Interviewer: The target is an HTH LytTR-type domain-containing protein from Lachnospiraceae: MHVAICDDNVADRKHLERLLSRESDKRRGTPNILYVDSYGDQEHFLINPLKYNLIFMDMCLEHGTVETIIKELVAVGYCAPLILYSSKIDYTAIPNLPDFVVHAKKPYIPEPLPQFLKLGDENVRGYVPTVTVCQNGMPIDVPKDEIEYANAEKGKTTLHLLDSTRIDIDEDIMALKQLLEPYEEFERVNKNGIANFKFVSAVMPLSVVMQSYAQLHISPLRYREFKFLKEDMDKFS

The starting minibinder is: SLIEDARRFLDEFIASLRAGANGKLSKREVAEMKRRMEVIFARFAAELRAAEANAPNPRALSRESRKLIRKFFRGMRKVVGED

Here is the predicted structure of the unmutated complex.
């Protein structure tokens, strides 16, 4: 993934570079490590902005406004995420910014970065979101959109794929849920089960029914919650 | 904002239920808490869906609504001792 940092403060640029380097280390061994370019001025950045899948921006402009930069990006067809940081100037007051602009506040801290990077990942050509799990101590990458549901039974956790393939993994159901946490479609529906709500066909008072007709038990307290979540996800899928 | 106001209200509602639940709850007390939860949820779900329909960014508001609803039901499960 190609990332730009556009920040006129040298110390802040270096700090964000370090934070992004740590995030890229988590991606080691995948095709989607981070390639970070840093800019202290808009002229060098604007040479080839379409290179980037994600932009971090806090640049004080002597002869223009951040609106001007954003208009130029729109004019050349840029539509990937732009994280607009407010520090000296409060950019949240700017009206009518494009939908790809996401507001954030300085200082640069590590906690929001995974969410911002996920937005950039969705703009990488050929990106297939995967989760890395262990099978008998060996790491394997499983595309998240192939996972229909997972269940734990007799001390064994099994991924159930859309093609009816079953993968036994070393992680317990709690560890698996943490690996899937970045992806909103995965819900732990009971002590022993995780459902991918993209592939839930019905929410019933005591179960969720998967496209494969597998049924995962749910508490009656969770029926209204899951029905709301399913309806909302279906509206925007 | 609507999401912030809803979050504050639902947090106060959960705190009120927790304060009223001194120790182990009877079956009748759990049933009453579930009934109160259903009324509160139905009201806020309708308001959230209406706000999503009229929002400048309905997808982002939907995402925030789902987070709020997950938090609310998690709080309820902790009050009644159900995970």

Designer: All the structures and binding outcomes here come from computation, not measurement.

Interviewer: The first trial makes the binder mutations Lys34→Phe, Arg59→Leu and Ser65→Gln. What happens?

Designer: Originally, Lys34 rests on the target's Leu221, Arg59 lies against its Phe236 and hydrogen-bonds to that residue's backbone, and Ser65 grazes its Phe228. The calculation strongly disfavors the set, giving no reliable placement, so the starting design stays. Leucine cannot make arginine's side-chain hydrogen bond, which may contribute.

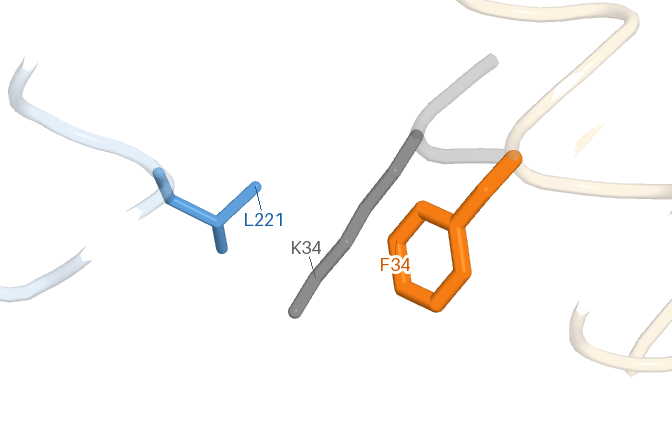
Lys34→Phe beside the target's Leu221, with the old side chain gray, the new one orange and the target blue. Dashes in these pictures mark polar contacts in a single prediction; the text follows the consensus of the predictions, so the two can differ.

Interviewer: What about Glu38→Arg, Ala45→Leu, Arg49→Gln and Arg63→Ile?

Designer: Glu38 and Arg49 form salt bridges with the target's Arg224 and Glu231. Ala45 and Arg49 touch its Phe228, and Arg63 its Glu184. The predicted effect is strongly negative, with no dependable pose. Both bridges probably go, and arginine at 38 would face a like charge.

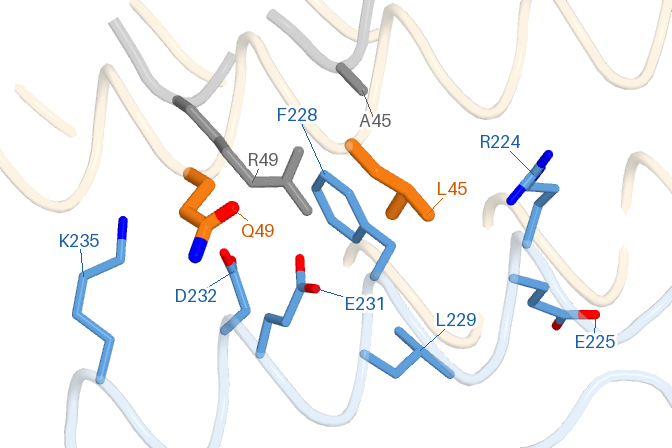
Arg49→Gln and Ala45→Leu, with target residues including Arg224, Phe228 and Glu231.

Interviewer: Next come Ala6→Leu, Arg28→Glu and Lys78→Glu.

Designer: None of the original residues has lasting contact with the target. This set is favored by the calculation, and all three are kept in the best design so far. The new side chains also stay off the target. Elsewhere, the binder's Phe73 gains contact with the target's Leu221, while Glu38 and Glu82 lose some packing. The contacts don't explain the gain, though a more negative surface or a steadier first helix might.

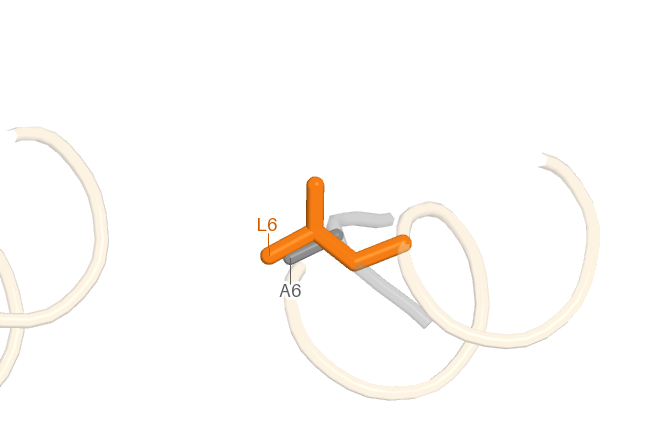
Ala6→Leu, with no target residue near enough to draw.

Interviewer: On that design, how do Arg63→Ile and Glu82→Arg fare?

Designer: Arg63 lies against the target's Glu184, and Glu82 only brushes its Ser219 and Leu221. The pair is heavily disfavored, and the binder finds no settled position. Such modest contacts hardly account for that. Possibly the charges matter, with a positive one removed beside Glu184 and another added toward the target's Arg222.

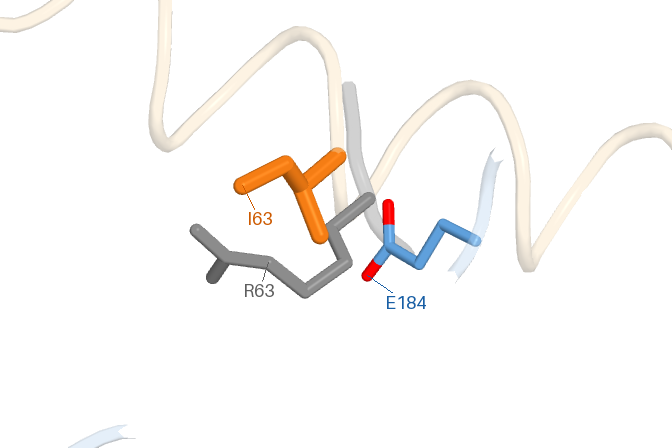
Arg63→Ile next to the target's Glu184.

Interviewer: And Phe13→Tyr with Arg43→Glu?

Designer: Neither old residue touches the target consistently. The predicted effect is positive, so both join the best design so far. Tyr13 now meets the target's Leu221, while Glu43 stays clear. The pose also shifts: the binder's Leu2, Asp5 and Leu6 arrive on the target's Phe228, and Phe41 and Ala45 leave it. Helix 1 thus takes over from helix 2 and may cover that ring better. Tyrosine's hydroxyl could suit a partly exposed position, but neither mutation can be credited alone.

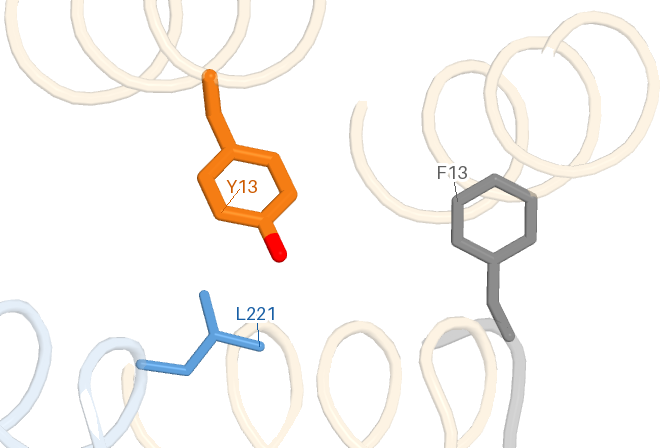
Phe13→Tyr by the target's Leu221.

Interviewer: What does the calculation make of Leu2→Ile, Met76→Ser and Arg77→His?

Designer: Leu2 sits on the target's Phe228, and Met76 on its Leu221. Arg77 runs along Leu221 and Arg222 and, despite that nearby like charge, forms a salt bridge with the target's Glu225. The combination is strongly disfavored and has no trustworthy pose. Serine probably leaves Leu221 less covered, and the shorter, mostly neutral histidine is unlikely to keep the bridge.

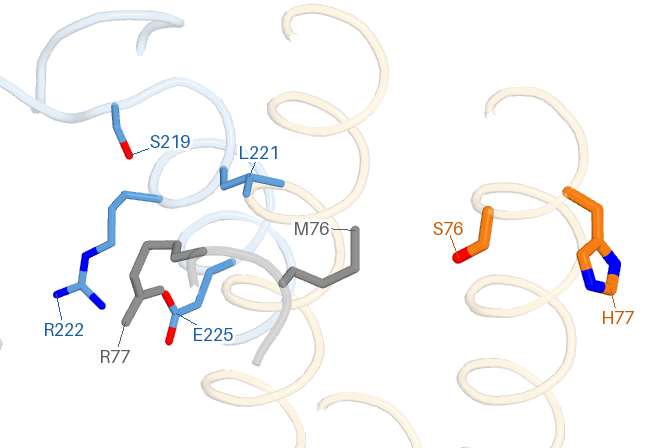
Arg77→His and Met76→Ser, with the target's Ser219, Leu221, Arg222 and Glu225.

Interviewer: How about Arg18→Gln, Ile40→Thr and Arg74→Glu?

Designer: All three positions lack regular contact with the target. The predicted effect is large and negative, leaving the placement uncertain. Interface contacts offer no explanation. Threonine is more polar than isoleucine and a weak helix former, so it might loosen the binder's fold.

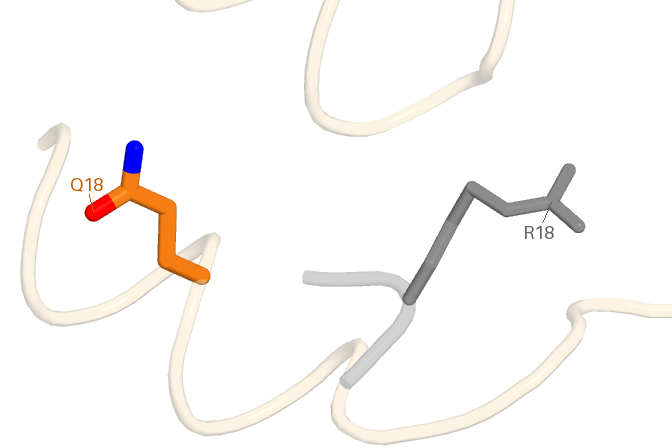
Arg18→Gln, with no target residue within drawing range.

Interviewer: Another trial combines Leu2→Gln, Arg63→Ala and Arg77→Lys.

Designer: Leu2 contacts the target's Phe228, Arg63 by now just skims its Glu184, and Arg77 pairs with its Glu225. The calculation disfavors this by a wide margin and yields no clear complex. Glutamine puts a polar group against an aromatic ring. Lysine keeps the charge, but may lack arginine's reach and hydrogen-bonding geometry.

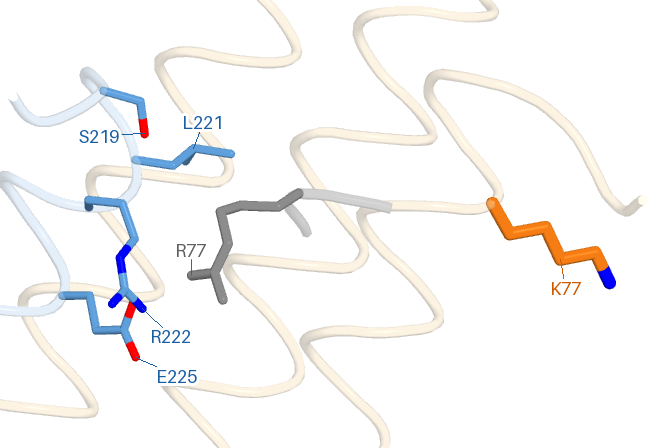
Arg77→Lys among the target's Ser219, Leu221, Arg222 and Glu225.

Interviewer: What comes of Leu6→Ile, Phe73→Tyr, Met76→Ala and Glu82→Asp?

Designer: Leu6 leans on the target's Phe228, and Phe73 nestles among its Leu221, Arg224, Glu225 and Phe228. Met76 touches Leu221, and Glu82 lightly meets Ser219. The predicted effect is sharply negative, with no convincing pose. Tyrosine's hydroxyl may not fit such enclosed surroundings, and alanine, like serine earlier, is probably too short to replace Met76.

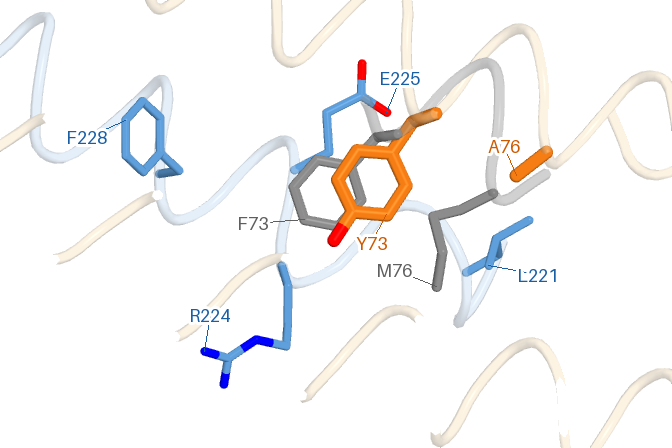
Phe73→Tyr and Met76→Ala, with the target's Leu221, Arg224, Glu225 and Phe228.

Interviewer: And the pair Leu6→Met and Arg70→Ser?

Designer: Leu6 is on the target's Phe228, while Arg70 lies across its Leu229 and makes a salt bridge with its Glu187. These are strongly disfavored by the calculation, which cannot place the binder reliably. Methionine is still hydrophobic, so the likelier cause is serine, which offers neither arginine's charge nor its long stem.

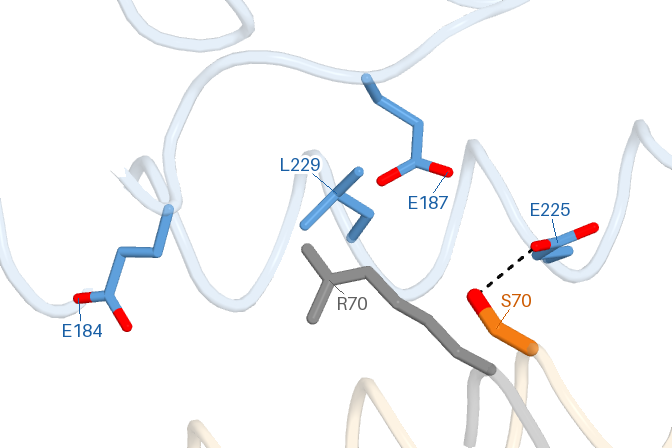
Arg70→Ser near the target's Glu184, Glu187, Glu225 and Leu229.

Interviewer: Take Leu6→Asp, Arg70→Thr, Arg77→Tyr and Glu82→Lys.

Designer: Leu6 covers the target's Phe228, the arginines pair with its Glu187 and Glu225, and Glu82 is marginally in touch with its Ser219. The effect is predicted to be very negative, and no stable arrangement emerges. Neither threonine nor tyrosine can form a salt bridge, and aspartate would put a charge on a hydrophobic patch. Any of these could contribute.

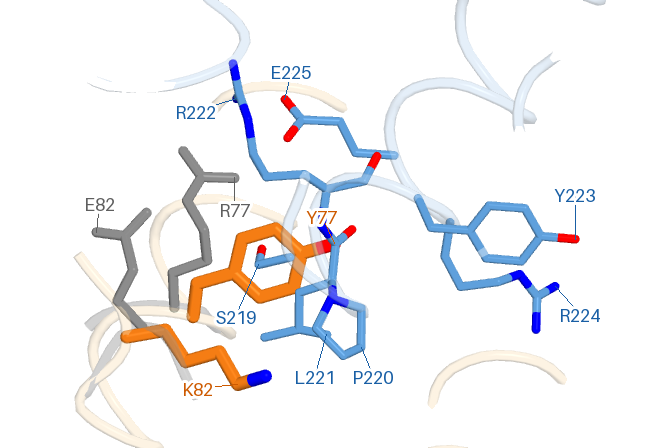
Arg77→Tyr and Glu82→Lys, with the target's stretch from Ser219 to Glu225.

Interviewer: What of Arg8→Glu, Gly20→Asn, Gly23→Ser and Arg74→Glu?

Designer: These residues have no persistent target contacts. The calculation favors the set, and all four enter the best design so far. The replacements stay off the target too, but the hydrogen bond to its Asp232 passes from the binder's Ser62 to Ser65. Ile69 also reaches Asp232, and Asp83 meets the target's Lys191. Replacing glycines may stiffen the binder, and added negative charge may help. Arg74→Glu was also in a disfavored set, so that result probably owed more to its companions.

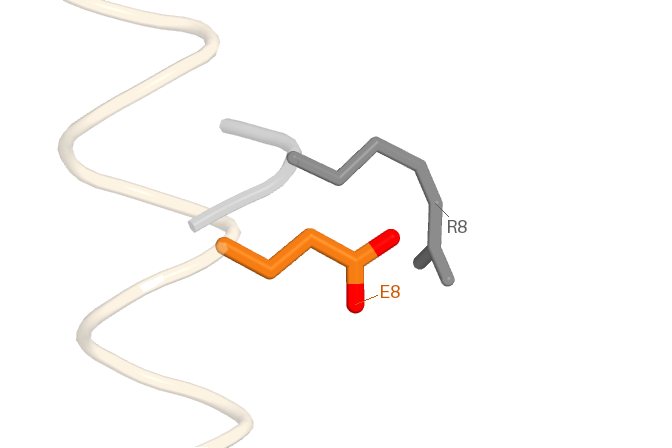
Arg8→Glu, with no target residue close enough to show.

Interviewer: From there, what do Arg66→Asn, Phe73→Ala and Asp83→Glu do?

Designer: Arg66 bridges to the target's Glu184 and lies along its Leu229, Asp232 and Met233. Phe73 sits between the target's Leu221 and Phe228. Asp83 touches its Asn190 and hydrogen-bonds to the backbone of its Lys191. The predicted effect is strongly negative, without a credible pose. Asparagine is short and uncharged, and alanine would leave a hollow where the ring was, so central contacts are probably lost.

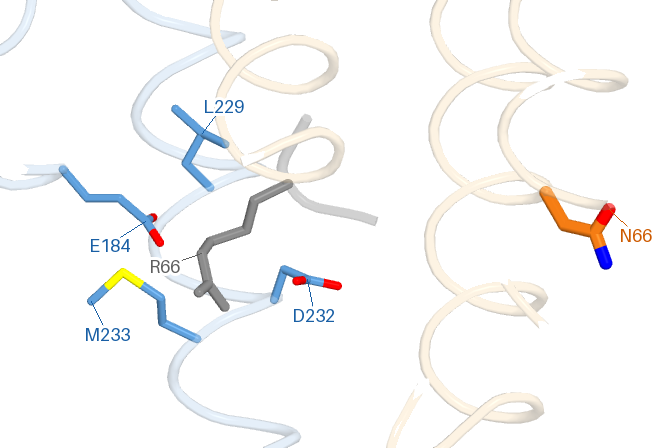
Arg66→Asn, with the target's Glu184, Leu229, Asp232 and Met233.

Interviewer: And Arg66→Asn with Phe73→Tyr, Glu82→Val and Asp83→Lys?

Designer: Arg66, Phe73 and Asp83 start with those same contacts, and Glu82 hydrogen-bonds to the target's Ser219 and the backbone of its Leu221. This is heavily disfavored, and the pose is unresolved. Besides the likely costs at 66 and 73, valine has no side-chain hydrogen bonds to offer, and lysine brings positive charge near the target's Lys191 and Arg222.

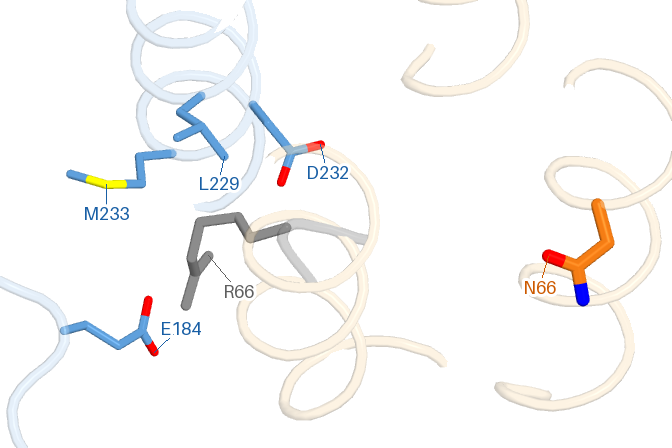
Arg66→Asn amid the target's Glu184, Leu229, Asp232 and Met233.

Interviewer: How do Leu6→Gln, Phe9→Ser and Ser65→Asp turn out?

Designer: Leu6 and Phe9 both rest on the target's Phe228, with Phe9 also reaching its Leu221 and Arg224. Ser65 hydrogen-bonds to its Asp232. The calculation strongly disfavors these mutations and settles on no pose. Helix 1 probably loses much of its hydrophobic face, while aspartate at 65 would repel Asp232.

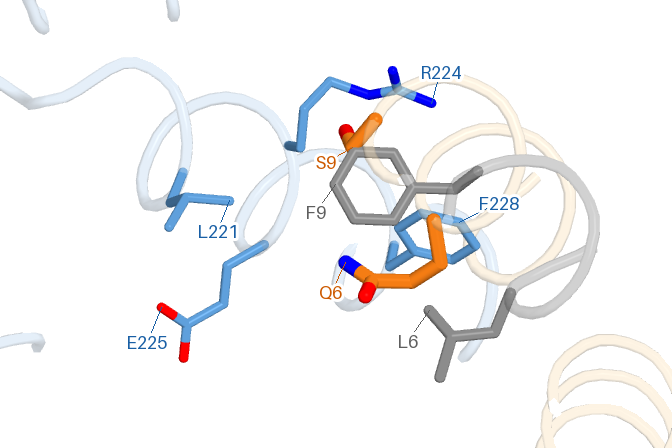
Leu6→Gln and Phe9→Ser, with the target's Leu221, Arg224, Glu225 and Phe228.

Interviewer: Which design is best overall?

Designer: The one carrying Ala6→Leu, Arg8→Glu, Phe13→Tyr, Gly20→Asn, Gly23→Ser, Arg28→Glu, Arg43→Glu, Arg74→Glu and Lys78→Glu. The calculation favors it far above the start and models its interface with confidence: SLIEDLREFLDEYIASLRANANSKLSKEEVAEMKRRMEVIFAEFAAELRAAEANAPNPRALSRESRKLIRKFFEGMREVVGED

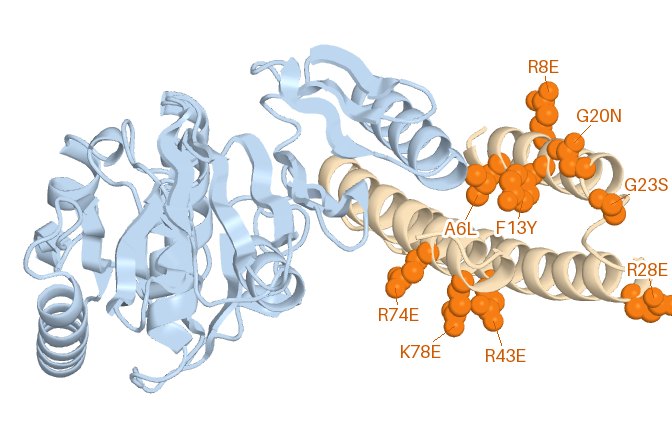
The final complex, with the target pale blue, the binder pale orange and side chains that differ from the start as orange spheres.

Interviewer: What does this target want from a binder?

Designer: The predictions favor hydrophobic cover for the target's Leu221 and Phe228, supplied by the binder's Leu2, Leu6, Phe9, Tyr13, Ile69, Phe73 and Met76. The binder's Leu61 and Ser62 extend the contact to the target's Phe236.

They also favor long, positive side chains at binder positions 66, 70 and 77, where arginines pair with the target's Glu184, Glu187 and Glu225. A small hydrogen-bond donor at 65 suits the target's Asp232, and an acidic tail at 82 and 83 suits its Lys191 and Ser219 region.

Every favored set changed residues that were off the interface and made the binder more negative, although one such set was disfavored. Mutations always came in groups, so individual roles remain inferences. The predictions argue against shrinking the hydrophobic side chains or making them polar, replacing the bridging arginines, and putting positive charge in the tail.